# Reading a Helical Binder Against a Substrate-Binding Domain

The target is a substrate-binding domain-containing protein from Micrococcales.

Target sequence: DRAAVIGSGAPGLRAVGVDNRGGAAALARELLALGYEDIAVLAGPDELVTVRDRVDGFLSVLPDATVVNAEFTRDGGHRAMTELLASGARPDCVFAVSDVMAIGAMAALREAGIAPGEGIGVAGFDDIPLVGDVTPALTSVALPLADIGARALELALADEAPDGSAVVAEVHVRASTPRR

Starting binder: SEAKFERGEAVLNEFREEIERSHARQMELLEFELEQALEEVEREGDDDGSEEREERIIERSERMREAIERDHADSMEAYEDLMALLDRLRANS

Every structure here is a model, and whether a replacement strengthens, weakens or preserves binding is decided by computation, not at the bench.

## Along helix 1 of the binder

Problem 1. The first variant carries F5L and F15W, both in helix 1 of the binder. F5 rests against the target's L157, and F15 against the target's L145 and G149. Does a smaller side chain at one site and a larger one at the other help?

Solution. Predicted binding is reduced, so the starting design remains the working design. W15 keeps its neighbors, adds A146 and hydrogen-bonds to the backbone of L145. L5, however, hardly reaches L157, and the binder's L86 loses that residue too. Thinner hydrophobic contact at L157 may outweigh the gain at W15, though the two replacements are not separated.

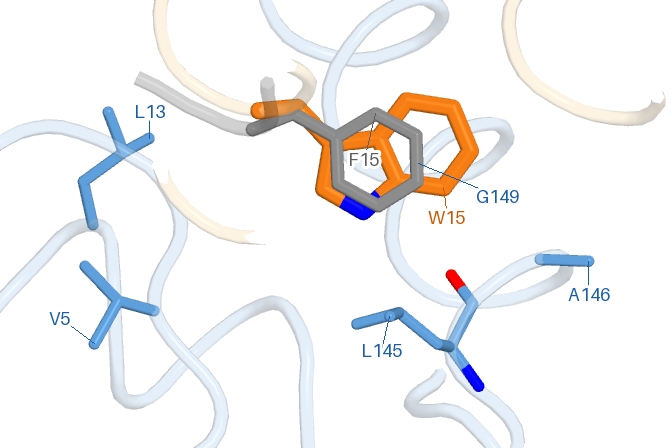
Binder F15W with the target's V5, L13, L145, A146 and G149; the old side chain is gray, the new one orange and the target blue. These views use one predicted model apiece and draw its polar contacts as dashes; only those that persist from model to model count as bonds in the text.

Problem 2. The next variant combines L12K in helix 1 with R63N in helix 2. L12 sits against the target's L153, while R63 only grazes the target's D133. What follows from placing a charge at 12 and removing one at 63?

Solution. The modelled interface deteriorates, and neither replacement is kept. K12 and N63 both lack a steady partner on the target, and the binder's R60 loses its hydrogen bond to T135. A likely contributor is K12, since a charged side chain is a poor match for a leucine.

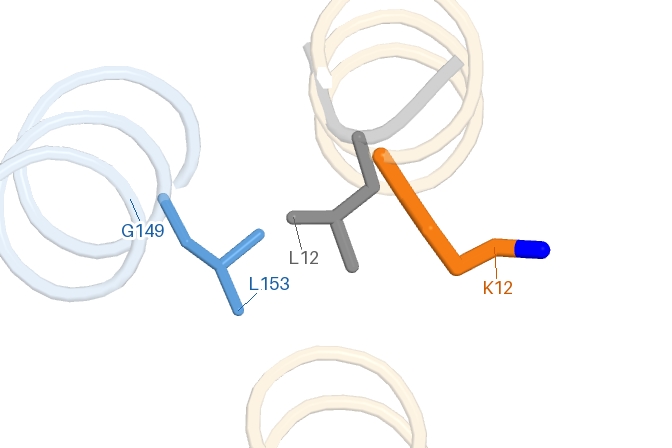
Binder L12K beside the target's G149 and L153.

Problem 3. Now K4M and Q26K are made together, near opposite ends of helix 1. K4 lies on the target's L157, and Q26 on the target's I128 and P129. Can a greasy residue at 4 and a basic one at 26 do better?

Solution. They cannot, according to the prediction: binding is reduced and the working design stands. M4 still meets L157, but K26 finds no steady contact, the whole pose shifts, and F5 comes away from L157. With the binder moved, the loss cannot be pinned on either replacement.

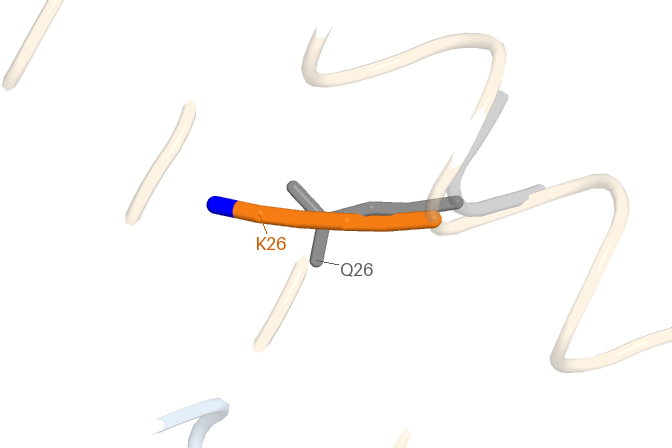
Binder Q26K, with the old binder laid onto the new pose; no target residue is close enough to be drawn.

## Around the target's R74

Problem 4. This variant has I19A, F32Y and L89I. In the binder, F32 lies against the target's R74, I19 brushes L145, and L89 brushes L157. Is a hydroxyl near R74 worth having?

Solution. Predicted binding is reduced, and nothing is carried forward. Y32 does gain a hydrogen bond to R74 while staying in contact with it. Elsewhere A19 no longer reaches L145, V11 loses A156, and E18 loses its hydrogen bond to S8. The trimmed side chain at 19 may cost some hydrophobic contact, but the variant does not isolate it.

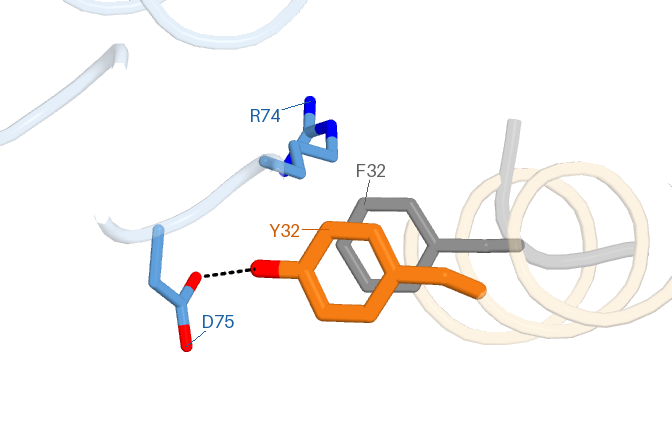
Binder F32Y with the target's R74 and D75.

Problem 5. Three replacements come together: E14S, F32E and R63K. E14 hydrogen-bonds to the backbone of the target's G12, F32 touches R74, and R63 grazes D133. What does an acid facing R74 do for the design?

Solution. Predicted binding is essentially unchanged, so the working design is retained. E32 forms a salt bridge with R74, as opposite charges should. S14, being shorter, loses the bond to G12 and only skims L13. The gain and the loss may offset each other.

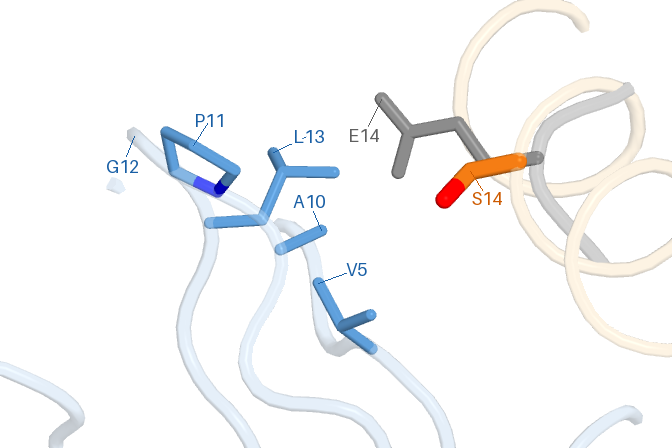
Binder E14S among the target's V5, A10, P11, G12 and L13.

Problem 6. Consider K4R, F32Q and E33Q, all in helix 1. K4 lies on the target's L157, F32 on R74, and E33 lightly meets I103 and R110. Do these mostly polar exchanges matter?

Solution. Barely, if at all: the modelled interface holds level, and the replacements are not adopted. R4 keeps L157, Q32 nearly loses R74, and Q33 settles on I103. The binder's Q36 gains a hydrogen bond to R74, which may make up for what Q32 gives up.

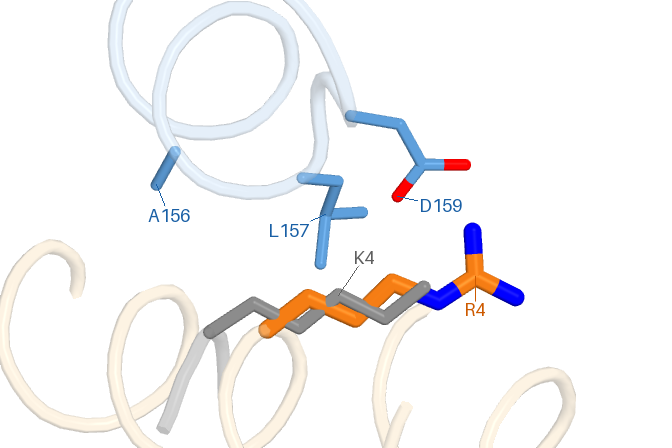
Binder K4R near the target's A156, L157 and D159.

Problem 7. Here S22R, F32R and R60Q are tested. The binder's S22 has no steady partner, F32 touches the target's R74, and R60 hydrogen-bonds to T135. Is a second arginine beside R74 a liability?

Solution. The modelled interface improves, and all three replacements enter the working design. R32 does lie near the like charge of R74, but it also forms a salt bridge with D75. R22 reaches P129, while Q60 keeps T135 and adds a hydrogen bond to the backbone of D133. The pairing with D75 probably offsets the repulsion; which replacement matters most remains open.

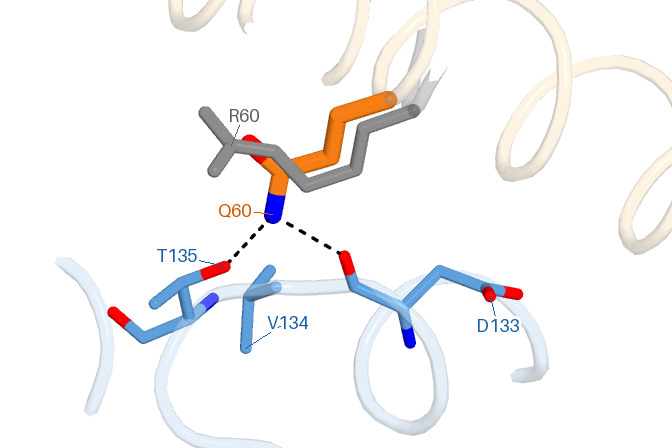
Binder R60Q with the target's D133, V134 and T135.

## Helix 2 beside the target's P129 and L145

Problem 8. The variant joins F15L in helix 1 to Q60N and A67F in helix 2. F15 touches the target's L145 and G149, Q60 bonds to T135 and the backbone of D133, and A67 grazes P129 and D133. Will an added ring at 67 find a place?

Solution. Predicted binding is reduced, and the working design is kept. L15 holds its contacts, but N60 loses both hydrogen bonds, perhaps because it is one carbon shorter than Q. F67 merely skims P129. The pose also shifts, so the blame cannot be divided.

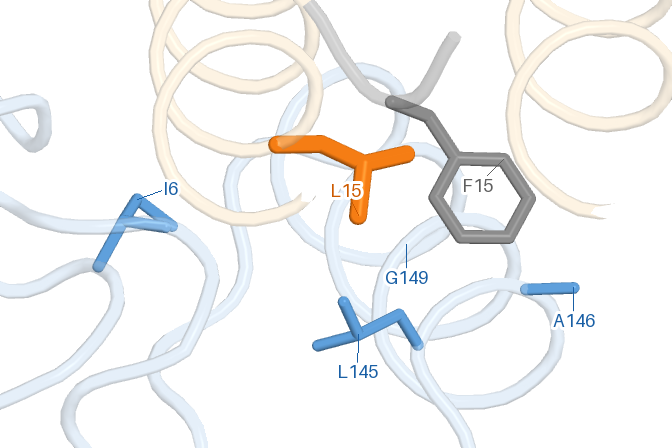
Binder F15L with the target's I6, L145, A146 and G149.

Problem 9. Next come D71W and S75N, about one helical turn apart in helix 2. D71 sits on the target's P129, and S75 just reaches L145. What could a large aromatic and a longer polar side chain offer here?

Solution. Predicted binding is improved, and both replacements join the working design. W71 covers P129 and L145, and N75 hydrogen-bonds to the backbone of A146. A broad aromatic surface plausibly suits a proline and a leucine better than an acid does, though the variant does not separate W71 from N75.

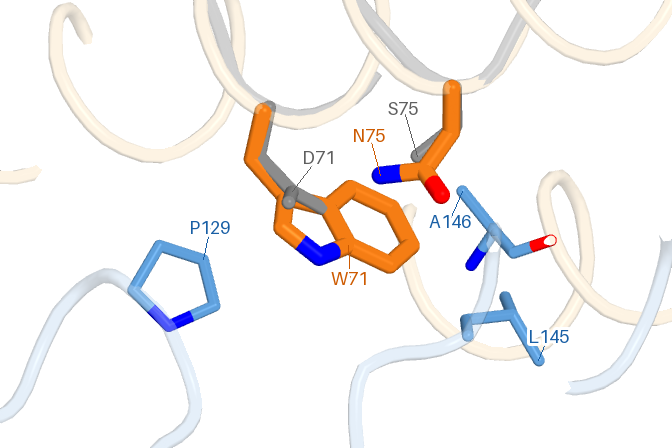
Binder D71W and S75N with the target's P129, L145 and A146.

## The middle of helix 1 and its neighbors

Problem 10. L12H, I19M and L30Y are introduced at once in helix 1. L12 contacts the target's L153, while I19 and L30 lightly touch L145 and L130. How much change do these hydrophobic sites accept?

Solution. Predicted binding falls sharply, and the working design stays. The model no longer places the binder reliably on the target, so there are no new contacts to interpret. Polar H12 opposite a leucine is one possible cause among three.

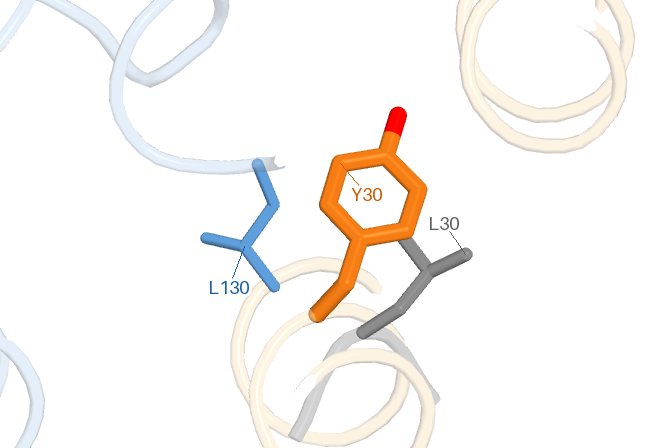
Binder L30Y, laid onto the earlier design's pose, with the target's L130.

Problem 11. This variant contains G8S, R25F and A67T. G8 brushes the target's L153 and A156, R25 forms a salt bridge with D1 and touches A3, and A67 lies on P129. Can an aromatic replace the charge at 25?

Solution. The modelled interface deteriorates badly, and none of the three is kept. F25 meets R2 and A3 but cannot pair with D1. S8 reaches L157, T67 loosens from P129, and the binder's K4, Q60 and R63 each lose a contact. Losing a charge near D1 and R2 may contribute.

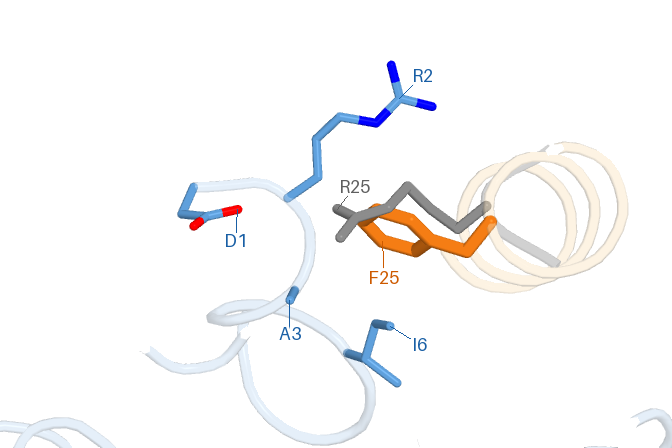
Binder R25F with the target's D1, R2, A3 and I6.

Problem 12. E14W, F15L and L29Y are combined. In the working design, E14 contacts the target's A10, F15 contacts L145, A146 and G149, and L29 contacts L130. Does more aromatic surface at 14 and 29 compensate for less at 15?

Solution. Predicted binding is reduced, so the replacements are dropped. W14 lands on R2, L145 and I148, and Y29 on V100, but L15 gives up A146. Beyond the edited sites, R63 loses its salt bridge with D133 and N75 its hydrogen bond to A146. The smaller residue at 15 may play a part.

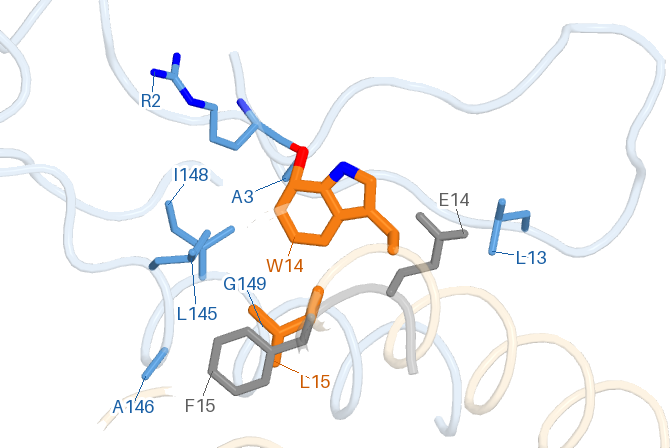
Binder E14W and F15L with the target's R2, A3, L13, L145, A146, I148 and G149.

Problem 13. Now E14Q, A67Y and L86R are made together. E14 touches the target's A10, A67 touches P129, and L86 touches L157. What happens when 14 loses its charge and 86 gains one?

Solution. Predicted binding is much reduced, and the working design is unaltered. Q14 has no steady partner, Y67 remains on P129, and R86 only skims L153 and L157. A charged side chain suits that leucine pair poorly, which may explain part of the drop.

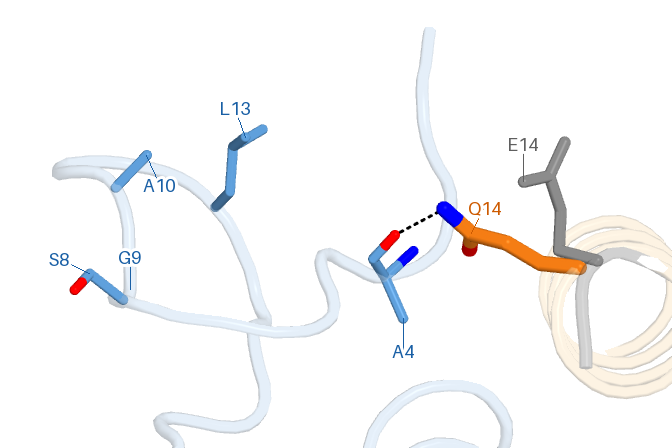
Binder E14Q with the target's A4, S8, G9, A10 and L13.

Problem 14. V11A in helix 1 is paired with G45A in the loop between the helices. V11 rests on the target's A152, and G45 touches nothing. Is the larger side chain at 11 needed?

Solution. The prediction shows little difference, and the working design keeps V11 and G45. A11 still meets A152, and A45 remains free of the target. K4 loses a salt bridge with D159, apparently at little cost. The preserved contact at A152 fits the level result.

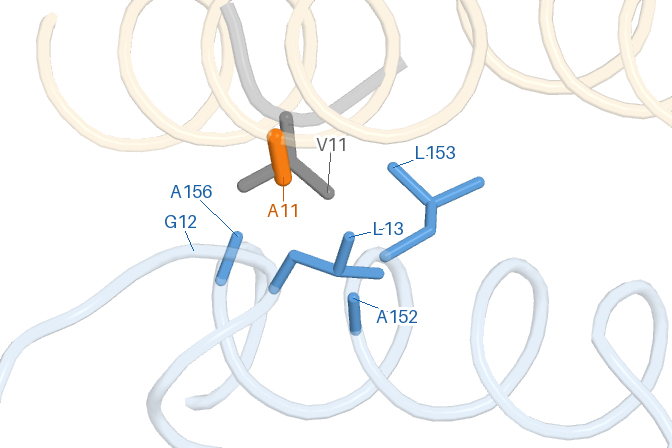
Binder V11A with the target's G12, L13, A152, L153 and A156.

## Helix 1 from end to end

Problem 15. The replacements are Q26D, E33V and E40Q. Q26 contacts the target's I128 and P129, E33 pairs with R74 and touches I103, and E40 has no steady partner. Is it wise to give up a salt bridge?

Solution. Predicted binding is improved, and all three replacements are carried forward. D26 keeps P129 but not I128, V33 only lightly meets I103, and Q40 is still unpartnered. The listed contacts shrink rather than grow, so they do not explain the gain.

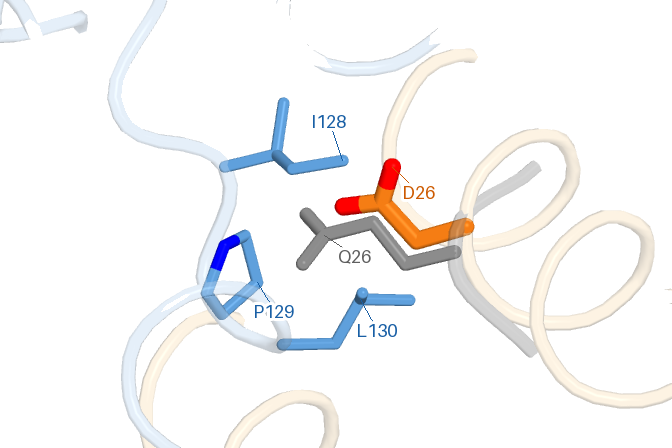
Binder Q26D with the target's I128, P129 and L130.

Problem 16. K4L, F5Y and L12M all fall near the start of helix 1. K4 lies on the target's L157 and pairs with D159, F5 also lies on L157, and L12 lies on L153. Are these side chains interchangeable with their replacements?

Solution. Nearly so: predicted binding is about the same, and the working design is left as it is. L4 and Y5 keep L157, M12 keeps L153, and only the pairing with D159 goes. Each new side chain can still offer hydrophobic surface, which likely explains the tolerance.

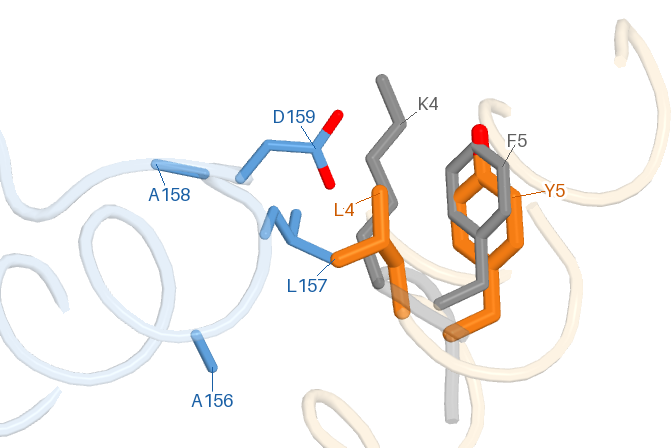
Binder K4L and F5Y with the target's A156, L157, A158 and D159.

Problem 17. This variant brings R25E, Q36D and H72R. R25 grazes the target's I128, Q36 hydrogen-bonds to R74, and H72 touches nothing. What does reversing the charge at 25 and adding one at 36 achieve?

Solution. The modelled interface improves, and the three replacements are adopted. D36 forms a salt bridge with R74, E25 lies against R2, and R72 stays clear of the target. The unedited E14 also gains A10, P11 and a hydrogen bond to the backbone of G12. Acids near two target arginines are a reasonable explanation, though not an isolated one.

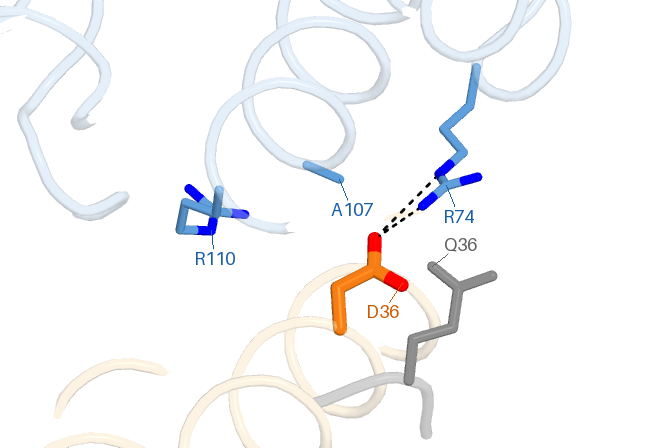
Binder Q36D with the target's R74, A107 and R110.

This last working design is the best overall, with predicted binding far better than the start. It carries S22R, R25E, Q26D, F32R, E33V, Q36D, E40Q, R60Q, D71W, H72R and S75N.

Final binder: SEAKFERGEAVLNEFREEIERRHAEDMELLERVLEDALEQVEREGDDDGSEEREERIIEQSERMREAIERWRADNMEAYEDLMALLDRLRANS

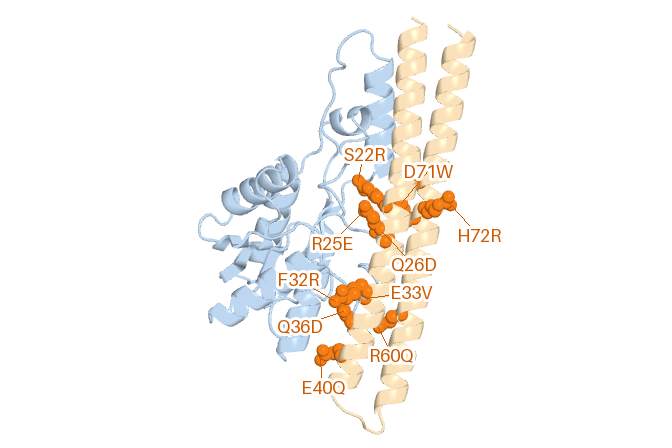
The whole final complex, with the target pale blue, the binder pale orange and the side chains that differ from the start as orange spheres.

## What this target wants from a binder

The predictions favor a hydrophobic strip on the binder facing the target's L145, G149, A152, L153, A156 and L157. F5, V11, L12 and F15 in helix 1 and L82 and L86 in helix 2 supply it. Position 12 tolerates M, but both variants with a polar residue there fare worse. F15 is best left alone: W and L appear only in weaker variants, always with other replacements. Positions 4 and 11 look more forgiving.

Beside P129 and L145, W71 is favored, with N75 bonding to the backbone of A146. At 60, Q appears in an improved variant and shorter N in a weaker one.

Charge should be matched locally. D36 suits R74, R32 can pair with D75, and E25 lies near R2. Yet a salt bridge alone guarantees nothing: E32 gains one without improving the prediction, and E33 gives one up in a variant that improves. E14 is worth keeping for its bonds to the backbone of G12 and L13, although S14 appears in a variant that holds level.

What to avoid, then, is charge against the leucines, as with K12 and R86, and F in place of a charged residue at 25. Because every variant combines replacements, these remain leanings, not isolated effects.